# Side-chain edits in a minibinder for BolA

Target, cell division protein BolA from Erwiniaceae: MKDSEIKKLLITSLPLEKVYVSSDSSNYFKIIAVGKIFSKLNYVQKQQLIYKQLAKYISNNTIHAISIKTYTPEEWSSNKEIGNF

Starting design, an 88-residue minibinder: GITFEHPEELIKRFAEAGASLEELPNGELYFMIVVQVEDDGEIFNFTFLLFPKGEKAVLYDFSDQDPEEAEKVKERAIEKLLERLLNN

Predicted structure:
């Protein structure tokens, strides 16, 4: 599965302001999701929203190595690590 | 993922531990549990997904940190998962 396909899936499925997806040579995907929706959620609830969209692809072994970080837009605007993408 | 050939007790334990129960687009169900491990001041969150598949089940684990770093503490995350499953 390509980075752009994961990004498109998340942007079309959730009301997110931004999504960034990167991968390395081992098909390990790093996902950053930025959304106002996260401001009312605890960590588990944030993870549930993202994993719910990916679960089909995890279940069928299309995705097997991911990490997910979530931010509100306010948290993201304060993040000095934007240039790491 | 890890395949369990006789997963009935594992599935029951996930449900009793308050795992999130979710539904795939095809109507199949899966469970989610998150555990947290701290190592040298750094927080690792591990997400365990259990997918029942007929008479079997498959367990996947993911971390919010890089795989190399997460692997160093993964055994502790599994221990915390087991503690939660056995104590509920």
């Amino acid at each position: 599965m390509k980075d752009s396909e994961i990004k498109k899936l998340l942007i079309t499925s959730l009301p997110l302001e931004k999504v960034y997806v990167s991968s390395d040579s081992s098909n390990y995907f790093k996902i950053i999701a930025v959304g106002k929706i996260f401001s009312k959620l605890n960590y588990v609830q944030k993870q549930q929203l993202i994993y719910k969209q990916l679960a089909k692809y995890i279940s069928n072994n299309t995705i097997h190595a991911i990490s997910i970080k979530t931010y509100t837009p306010e948290e993201w605007s304060s993040n000095k690590e934007i240039g790491n993408f | 993922g890890i395949t369990f050939e006789h997963p009935e007790e594992l599935i029951k334990r996930f449900a009793e531990a308050g795992a999130s129960l979710e539904e795939l687009p095809n109507g199949e169900l899966y469970f989610m549990i998150v555990v947290q491990v701290e190592d040298d001041g750094e927080i690792f969150n591990f997400t365990f997904l259990l997918f029942p598949k007929g008479e079997k089940a498959v367990l996947y684990d993911f971390s919010d940190q890089d795989p190399e770093e997460a692997e160093k503490v993964k055994e502790r995350a599994i221990e915390k998962l087991l503690e939660r499953l056995l104590n509920n």

The site comprised a helical stretch of the target, from Tyr43 to Ser59, and neighboring strand residues including Tyr28, Ala65 and Ile66. The binder covered it with strands 2 to 5, the following loop and the start of helix 2. All structures and binding effects were computed from modelled interfaces, not measured. Each step edited the best design so far, called the template, and was compared with it.

## Strands facing the target's helical surface

In step 1, E55D + Y60H likely made the binder tighter than the starting design. Binder Tyr60 had rested against target Ile58 and hydrogen-bonded to its backbone and to target Asn61, whereas His60 kept only the packing. Binder position 55 had no lasting contact in either form. The contacts did not explain the gain, and both edits entered the template.

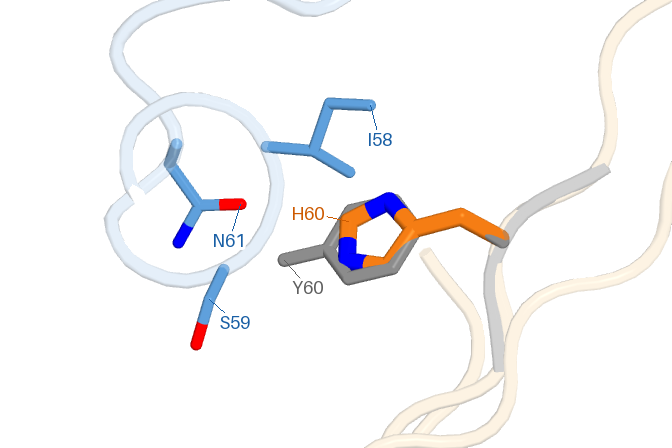
Y60H beside target Ile58, Ser59 and Asn61, with the old side chain gray, the new one orange and target residues blue. Dashes in these pictures mark polar contacts in a single prediction; some don't hold up in repeat predictions, and the text doesn't count them.

For L49F in step 2, the binding outlook was likely negative. Binder Phe49, like the leucine, lay against target Tyr51 and Ile58. Contacts with target Lys52 and His64 appeared elsewhere, but binder Glu22, Met32 and Val34 lost theirs with target Gln48, Gln47 and Tyr43, respectively. The larger ring may have disturbed the seating of the sheet, and Leu49 stayed.

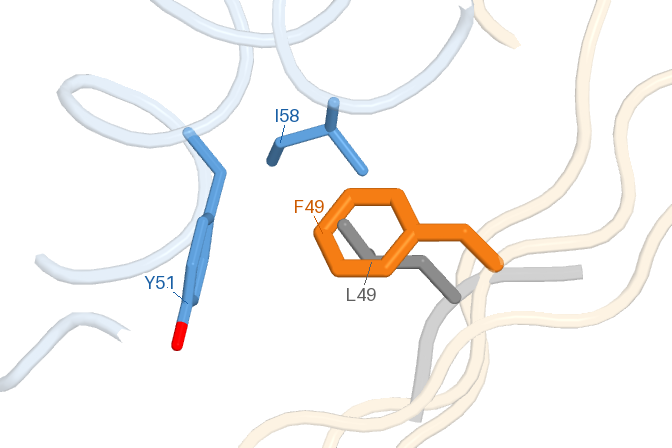
L49F with target Tyr51 and Ile58.

Upon E22H + D66S in step 3, the complex was predicted to form far less readily. Binder Glu22 had hydrogen-bonded to target Gln48, and binder Asp66 had formed a salt bridge with target Lys30. The variant could not be placed reliably, so the loss could not be traced to either edit. Neither was retained.

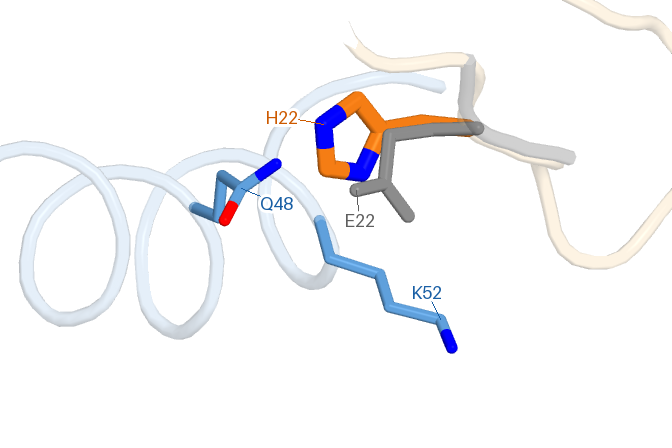
E22H overlaid on the template's pose, with target Gln48 and Lys52.

T47D, in step 4, merited attention because it was predicted to impair binding severely. Binder Thr47 had sat against target Tyr51, and the aspartate variant had no dependable binding mode. Trading threonine's methyl group for a charge probably incurred a cost in shed water beside the aromatic ring. Thr47 remained.

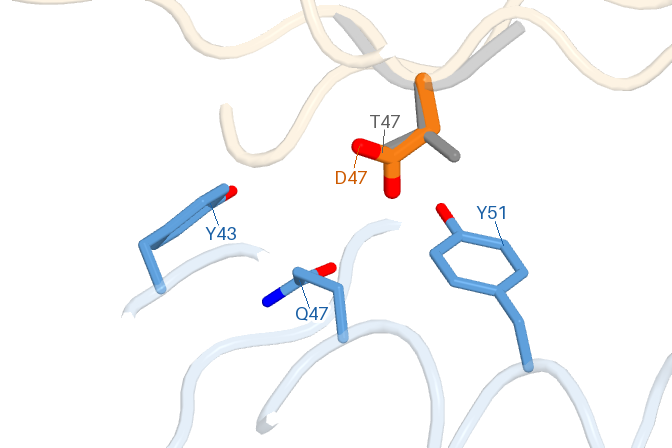
T47D overlaid on the template's pose, with target Tyr43, Gln47 and Tyr51.

## Strands 2 and 3 and the region around the loop

Applied in step 5, P25E + V34I + Q65K + V73P yielded a binder expected to be tighter. Binder Ile34 kept valine's contacts with target Tyr43 and Val44 and also reached target Gln47. Binder position 65, previously just brushing the target, gained a backbone hydrogen bond to target Tyr28. Binder position 25 still grazed target Lys56, and position 73 stayed clear.

Meanwhile, binder Met32 lost contact with target Gln47, and binder Asp64 lost its hydrogen bond to target Tyr43. Isoleucine's extra carbon may have helped, but no edit could be credited individually. All four were carried forward.

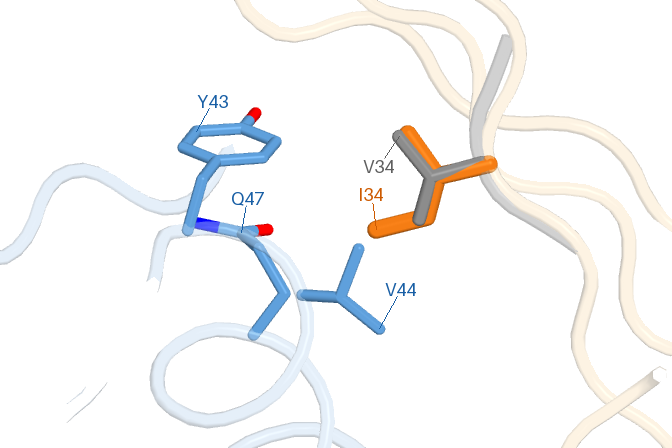
V34I with target Tyr43, Val44 and Gln47.

In step 6, E22H alone likely made the binder tighter than the template. Binder Glu22 gave up a hydrogen bond to target Gln48 and a salt bridge with target Lys52. His22 simply leaned on Gln48, while binder Met32 regained target Gln47. Exposed polar pairs compete with water and may have been worth less than this packing. His22 was adopted, and the result suggested that the loss in step 3 had depended on D66S or on the earlier background.

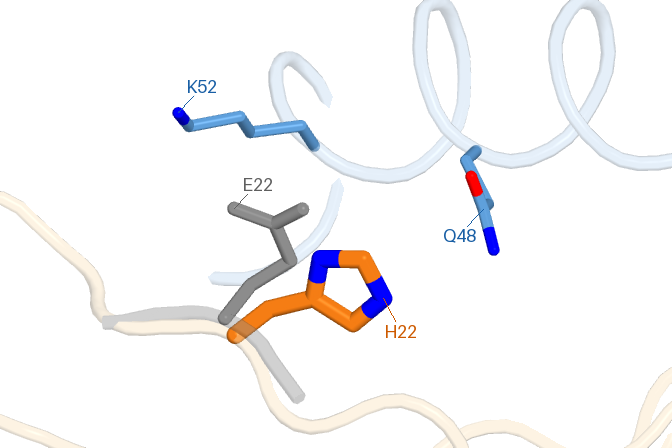
E22H with target Gln48 and Lys52.

The outlook for E23D + P67A in step 7 was likely negative, by a wide margin. Binder Glu23 had only skimmed target Lys52, while binder Pro67, in helix 2, had rested on target Tyr28. No reliable complex emerged. Proline stacks well on aromatic rings and stiffens the backbone, making its removal a plausible but unproven cause. Both edits were dropped.

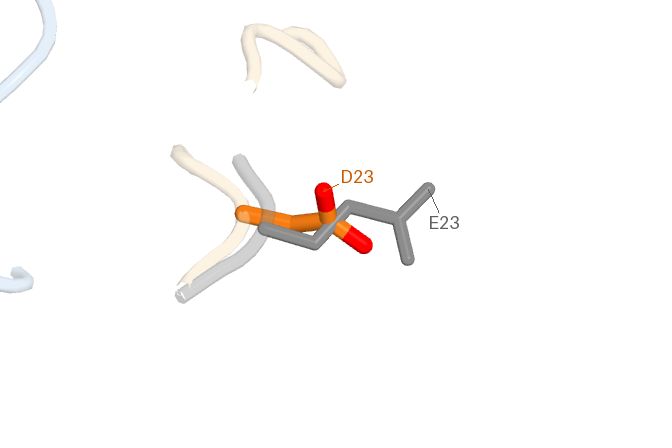
E23D overlaid on the template's pose, with no target residue near enough to draw.

Upon K65Q in step 8, the modelled complex formed far less readily, and its arrangement was uncertain. In this template, binder Lys65 had been only in glancing contact with target Tyr28 and Ser67, too little to explain the loss. The reversal nonetheless suggested that lysine mattered in this background, and it stayed.

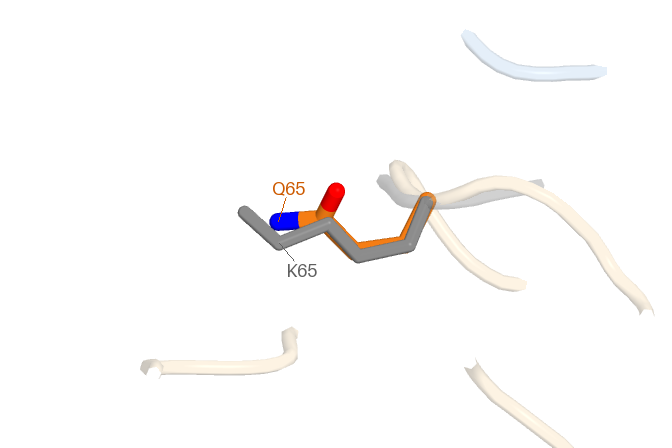
K65Q overlaid on the template's pose, with no target residue near enough to draw.

D61Q, in step 9, was of interest because it left predicted binding about the same. Binder position 61, on strand 5, had no sustained target contact with either side chain. Neighboring His60 lost a hydrogen bond it had by then formed with the backbone of target Ile58, at no evident cost. The template kept Asp61.

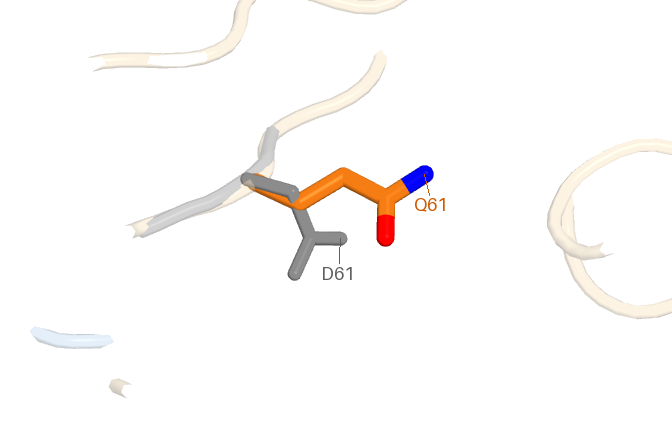
D61Q, with no target residue near enough to draw.

## The binding face of the sheet

Introduced in step 10, E28Y + S63F yielded a binder predicted to be much looser. Binder Glu28 had hydrogen-bonded to target Ser59, and the tyrosine made no stable contact in its place. Binder Phe63 merely brushed target Ile66 and Ser67, as serine had. Binder Lys65 regained its backbone bond to target Tyr28, but binder Asp66 lost a bond to that residue and Leu24 left target Lys56. The rings apparently added bulk without useful packing, and both were discarded.

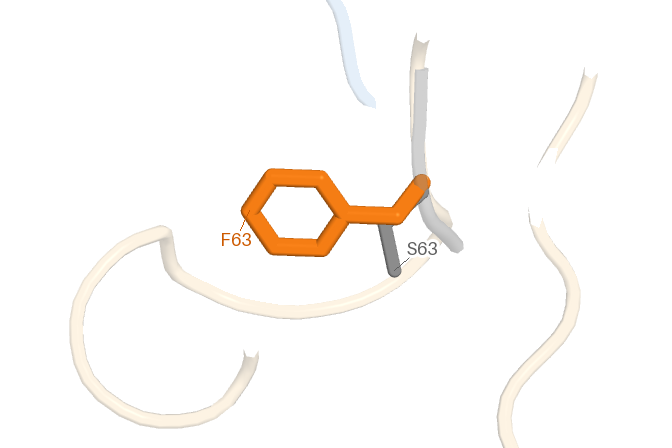
S63F, with no target residue near enough to draw.

In step 11, E23I + F51L likely made the binder far looser than the template, leaving its placement unresolved. Binder Glu23 had been peripheral, whereas binder Phe51 had covered target Ala55, Ile58 and Ser59. Leucine may have been too small for that patch, although the other edit could have contributed. The template was unchanged.

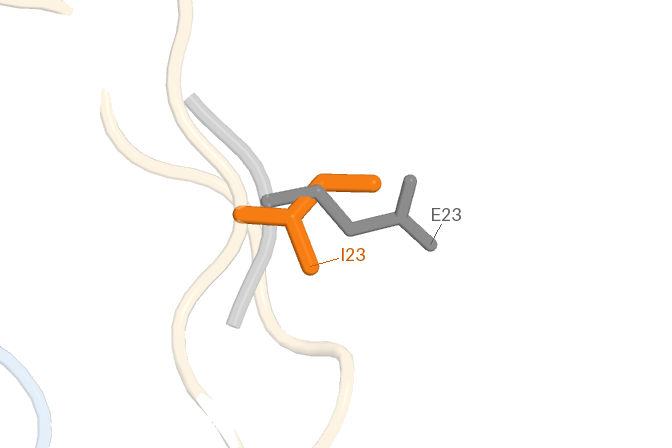
E23I overlaid on the template's pose, with no target residue near enough to draw.

For I34A in step 12, the predicted outlook was strongly negative. Binder Ile34 had nestled against target Tyr43, Val44 and Gln47, while alanine scarcely reached Val44. Binder His22 and Met32 picked up target Lys52 but lost Gln48 and Gln47, respectively, and binder Glu28 lost its bond to target Ser59. This single edit implied that nonpolar bulk at position 34 helped seat the whole sheet, and Ile34 stayed.

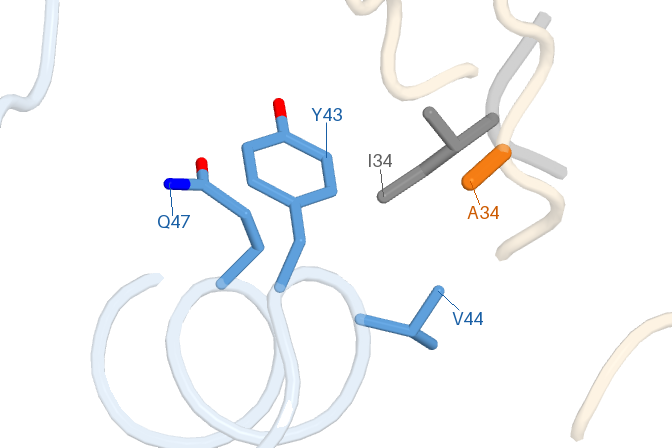
I34A with target Tyr43, Val44 and Gln47.

Upon L24F + I34M + F62I + S63L in step 13, the complex was predicted to form much less readily, and the binder shifted. Binder position 24 exchanged target Lys56 for Lys52, and Met34 lacked the Gln47 contact. Binder Ile62 kept target Tyr51 and Ile66 but traded Ile58 and Ala65 for Ile68, to which Leu63 formed a backbone hydrogen bond.

Binder Ser20 and His22 both lost target Gln48, and Tyr30 moved from target Ala55 to Tyr51. New contacts with target Val44 and Asn61 evidently did not compensate. The edits preserved nonpolar character or added to it, so altered shape was a plausible problem. None was kept.

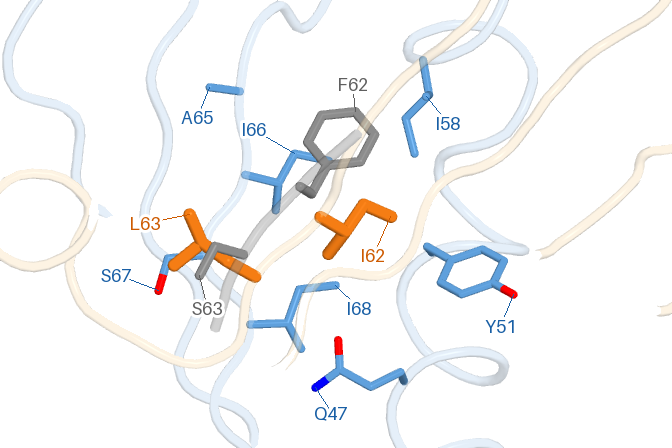
F62I + S63L with target Gln47, Tyr51, Ile58 and Ala65 through Ile68.

M32Q + F51H + F62Y + D66N, in step 14, warranted a look because it greatly weakened predicted binding, with no trustworthy arrangement. Binder Met32 had lain across target Gln47 and Gln48, Phe51 over target Ala55, Ile58 and Ser59, and Phe62 among target Tyr51, Ile58, Ala65 and Ile66. Making all three more polar probably undermined that packing, and binder Asn66 lacked the charge that had paired with target Lys30. The effects were inseparable, and the set was rejected.

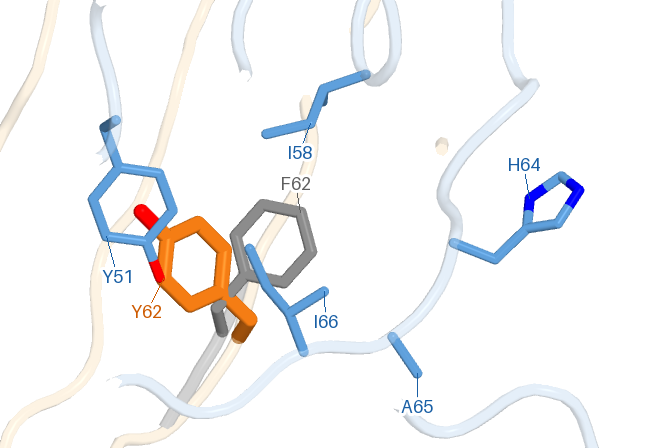
F62Y overlaid on the template's pose, with target Tyr51, Ile58, His64, Ala65 and Ile66.

## Contacts around target Tyr28

Applied in step 15, P52I + D66S yielded a tighter predicted binder. Binder Ser66 settled against target Tyr28, replacing aspartate's hydrogen bond to that residue and its salt bridge with target Lys30. Binder His60 lost its bond to the target Ile58 backbone. Binder position 52 made no persistent contact either way, though isoleucine generally suits a strand better than proline. Both edits were adopted. Since His22 and Ser66 now coexisted, their effect in step 3 apparently depended on the surrounding sequence.

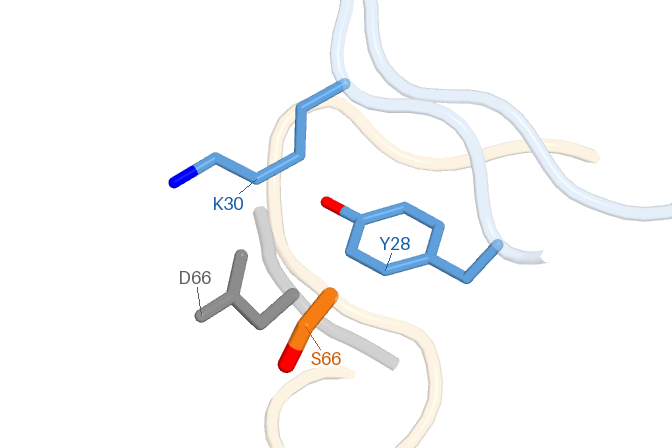
D66S with target Tyr28 and Lys30.

In step 16, H22L + P67L likely made the binder much looser than the template. Binder His22 had contacted target Gln48, and binder Pro67 target Tyr28, but the variant could not be positioned with confidence. As in step 7, proline was replaced alongside another residue, so its importance remained an inference. Neither leucine was retained.

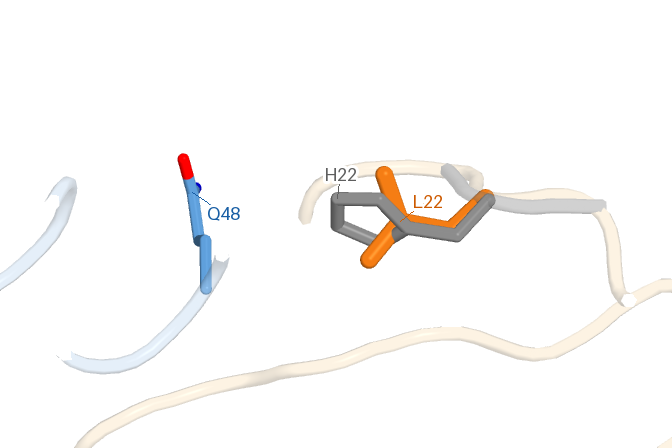
H22L overlaid on the template's pose, with target Gln48.

The binding outlook for K65Y in step 17 was likely very negative. Binder Tyr65 grazed target Tyr28 and Ser67 just as lysine had, and binder Asp64 even recovered its hydrogen bond to target Tyr43. The contacts did not account for the loss. Together with step 8, it hinted at a role for lysine's charge or its influence on the loop, and Lys65 stayed.

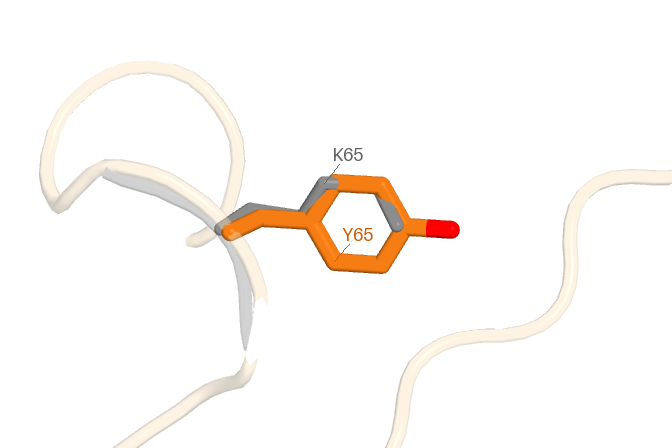
K65Y, with no target residue near enough to draw.

## What the target wants from a binder

The best design came from step 15 and carried E22H + P25E + V34I + P52I + E55D + Y60H + Q65K + D66S + V73P. It was predicted to bind far better than the starting design, through a confidently modelled interface.

Best design: GITFEHPEELIKRFAEAGASLHELENGELYFMIIVQVEDDGEIFNFTFLLFIKGDKAVLHDFSDKSPEEAEKPKERAIEKLLERLLNN

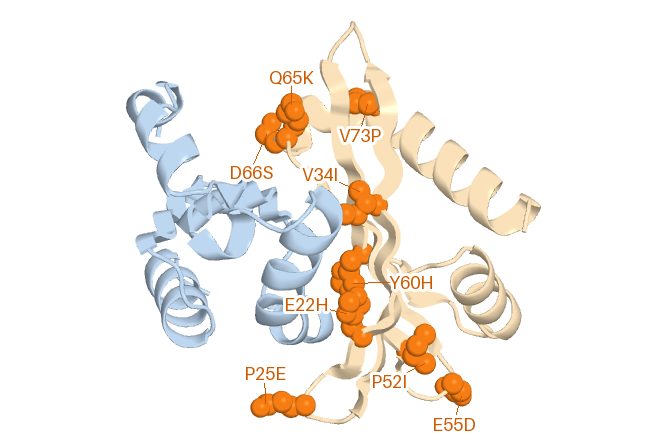
The final complex, with the target pale blue, the binder pale orange and side chains that differ from the start as orange spheres.

The predictions favored a closely fitted, largely nonpolar sheet face. Single edits supported a branched, bulky residue at binder position 34 against target Tyr43, Val44 and Gln47, uncharged Thr47 against target Tyr51, and medium-sized Leu49 against target Tyr51 and Ile58. Binder Phe51 and Phe62 flanked target Ile58, while Leu24, Tyr30 and Met32 extended the packing along the helical surface. Of these, the ones edited were only changed in combinations, so their individual requirements were less certain.

At the edges, the predictions favored binder His22 beside target Gln48, and Lys65, Ser66 and Pro67 near target Tyr28. Hydrogen bonds persisted from binder Ser20 to target Gln48 and from binder Glu28 and Lys53 to target Ser59, whereas the salt bridges to target Lys30 and Lys52 appeared dispensable. The predictions argued against shrinking binder position 34, charging position 47 with aspartate, enlarging Leu49, making the central face more polar, or replacing Lys65 despite its slight contact with the target.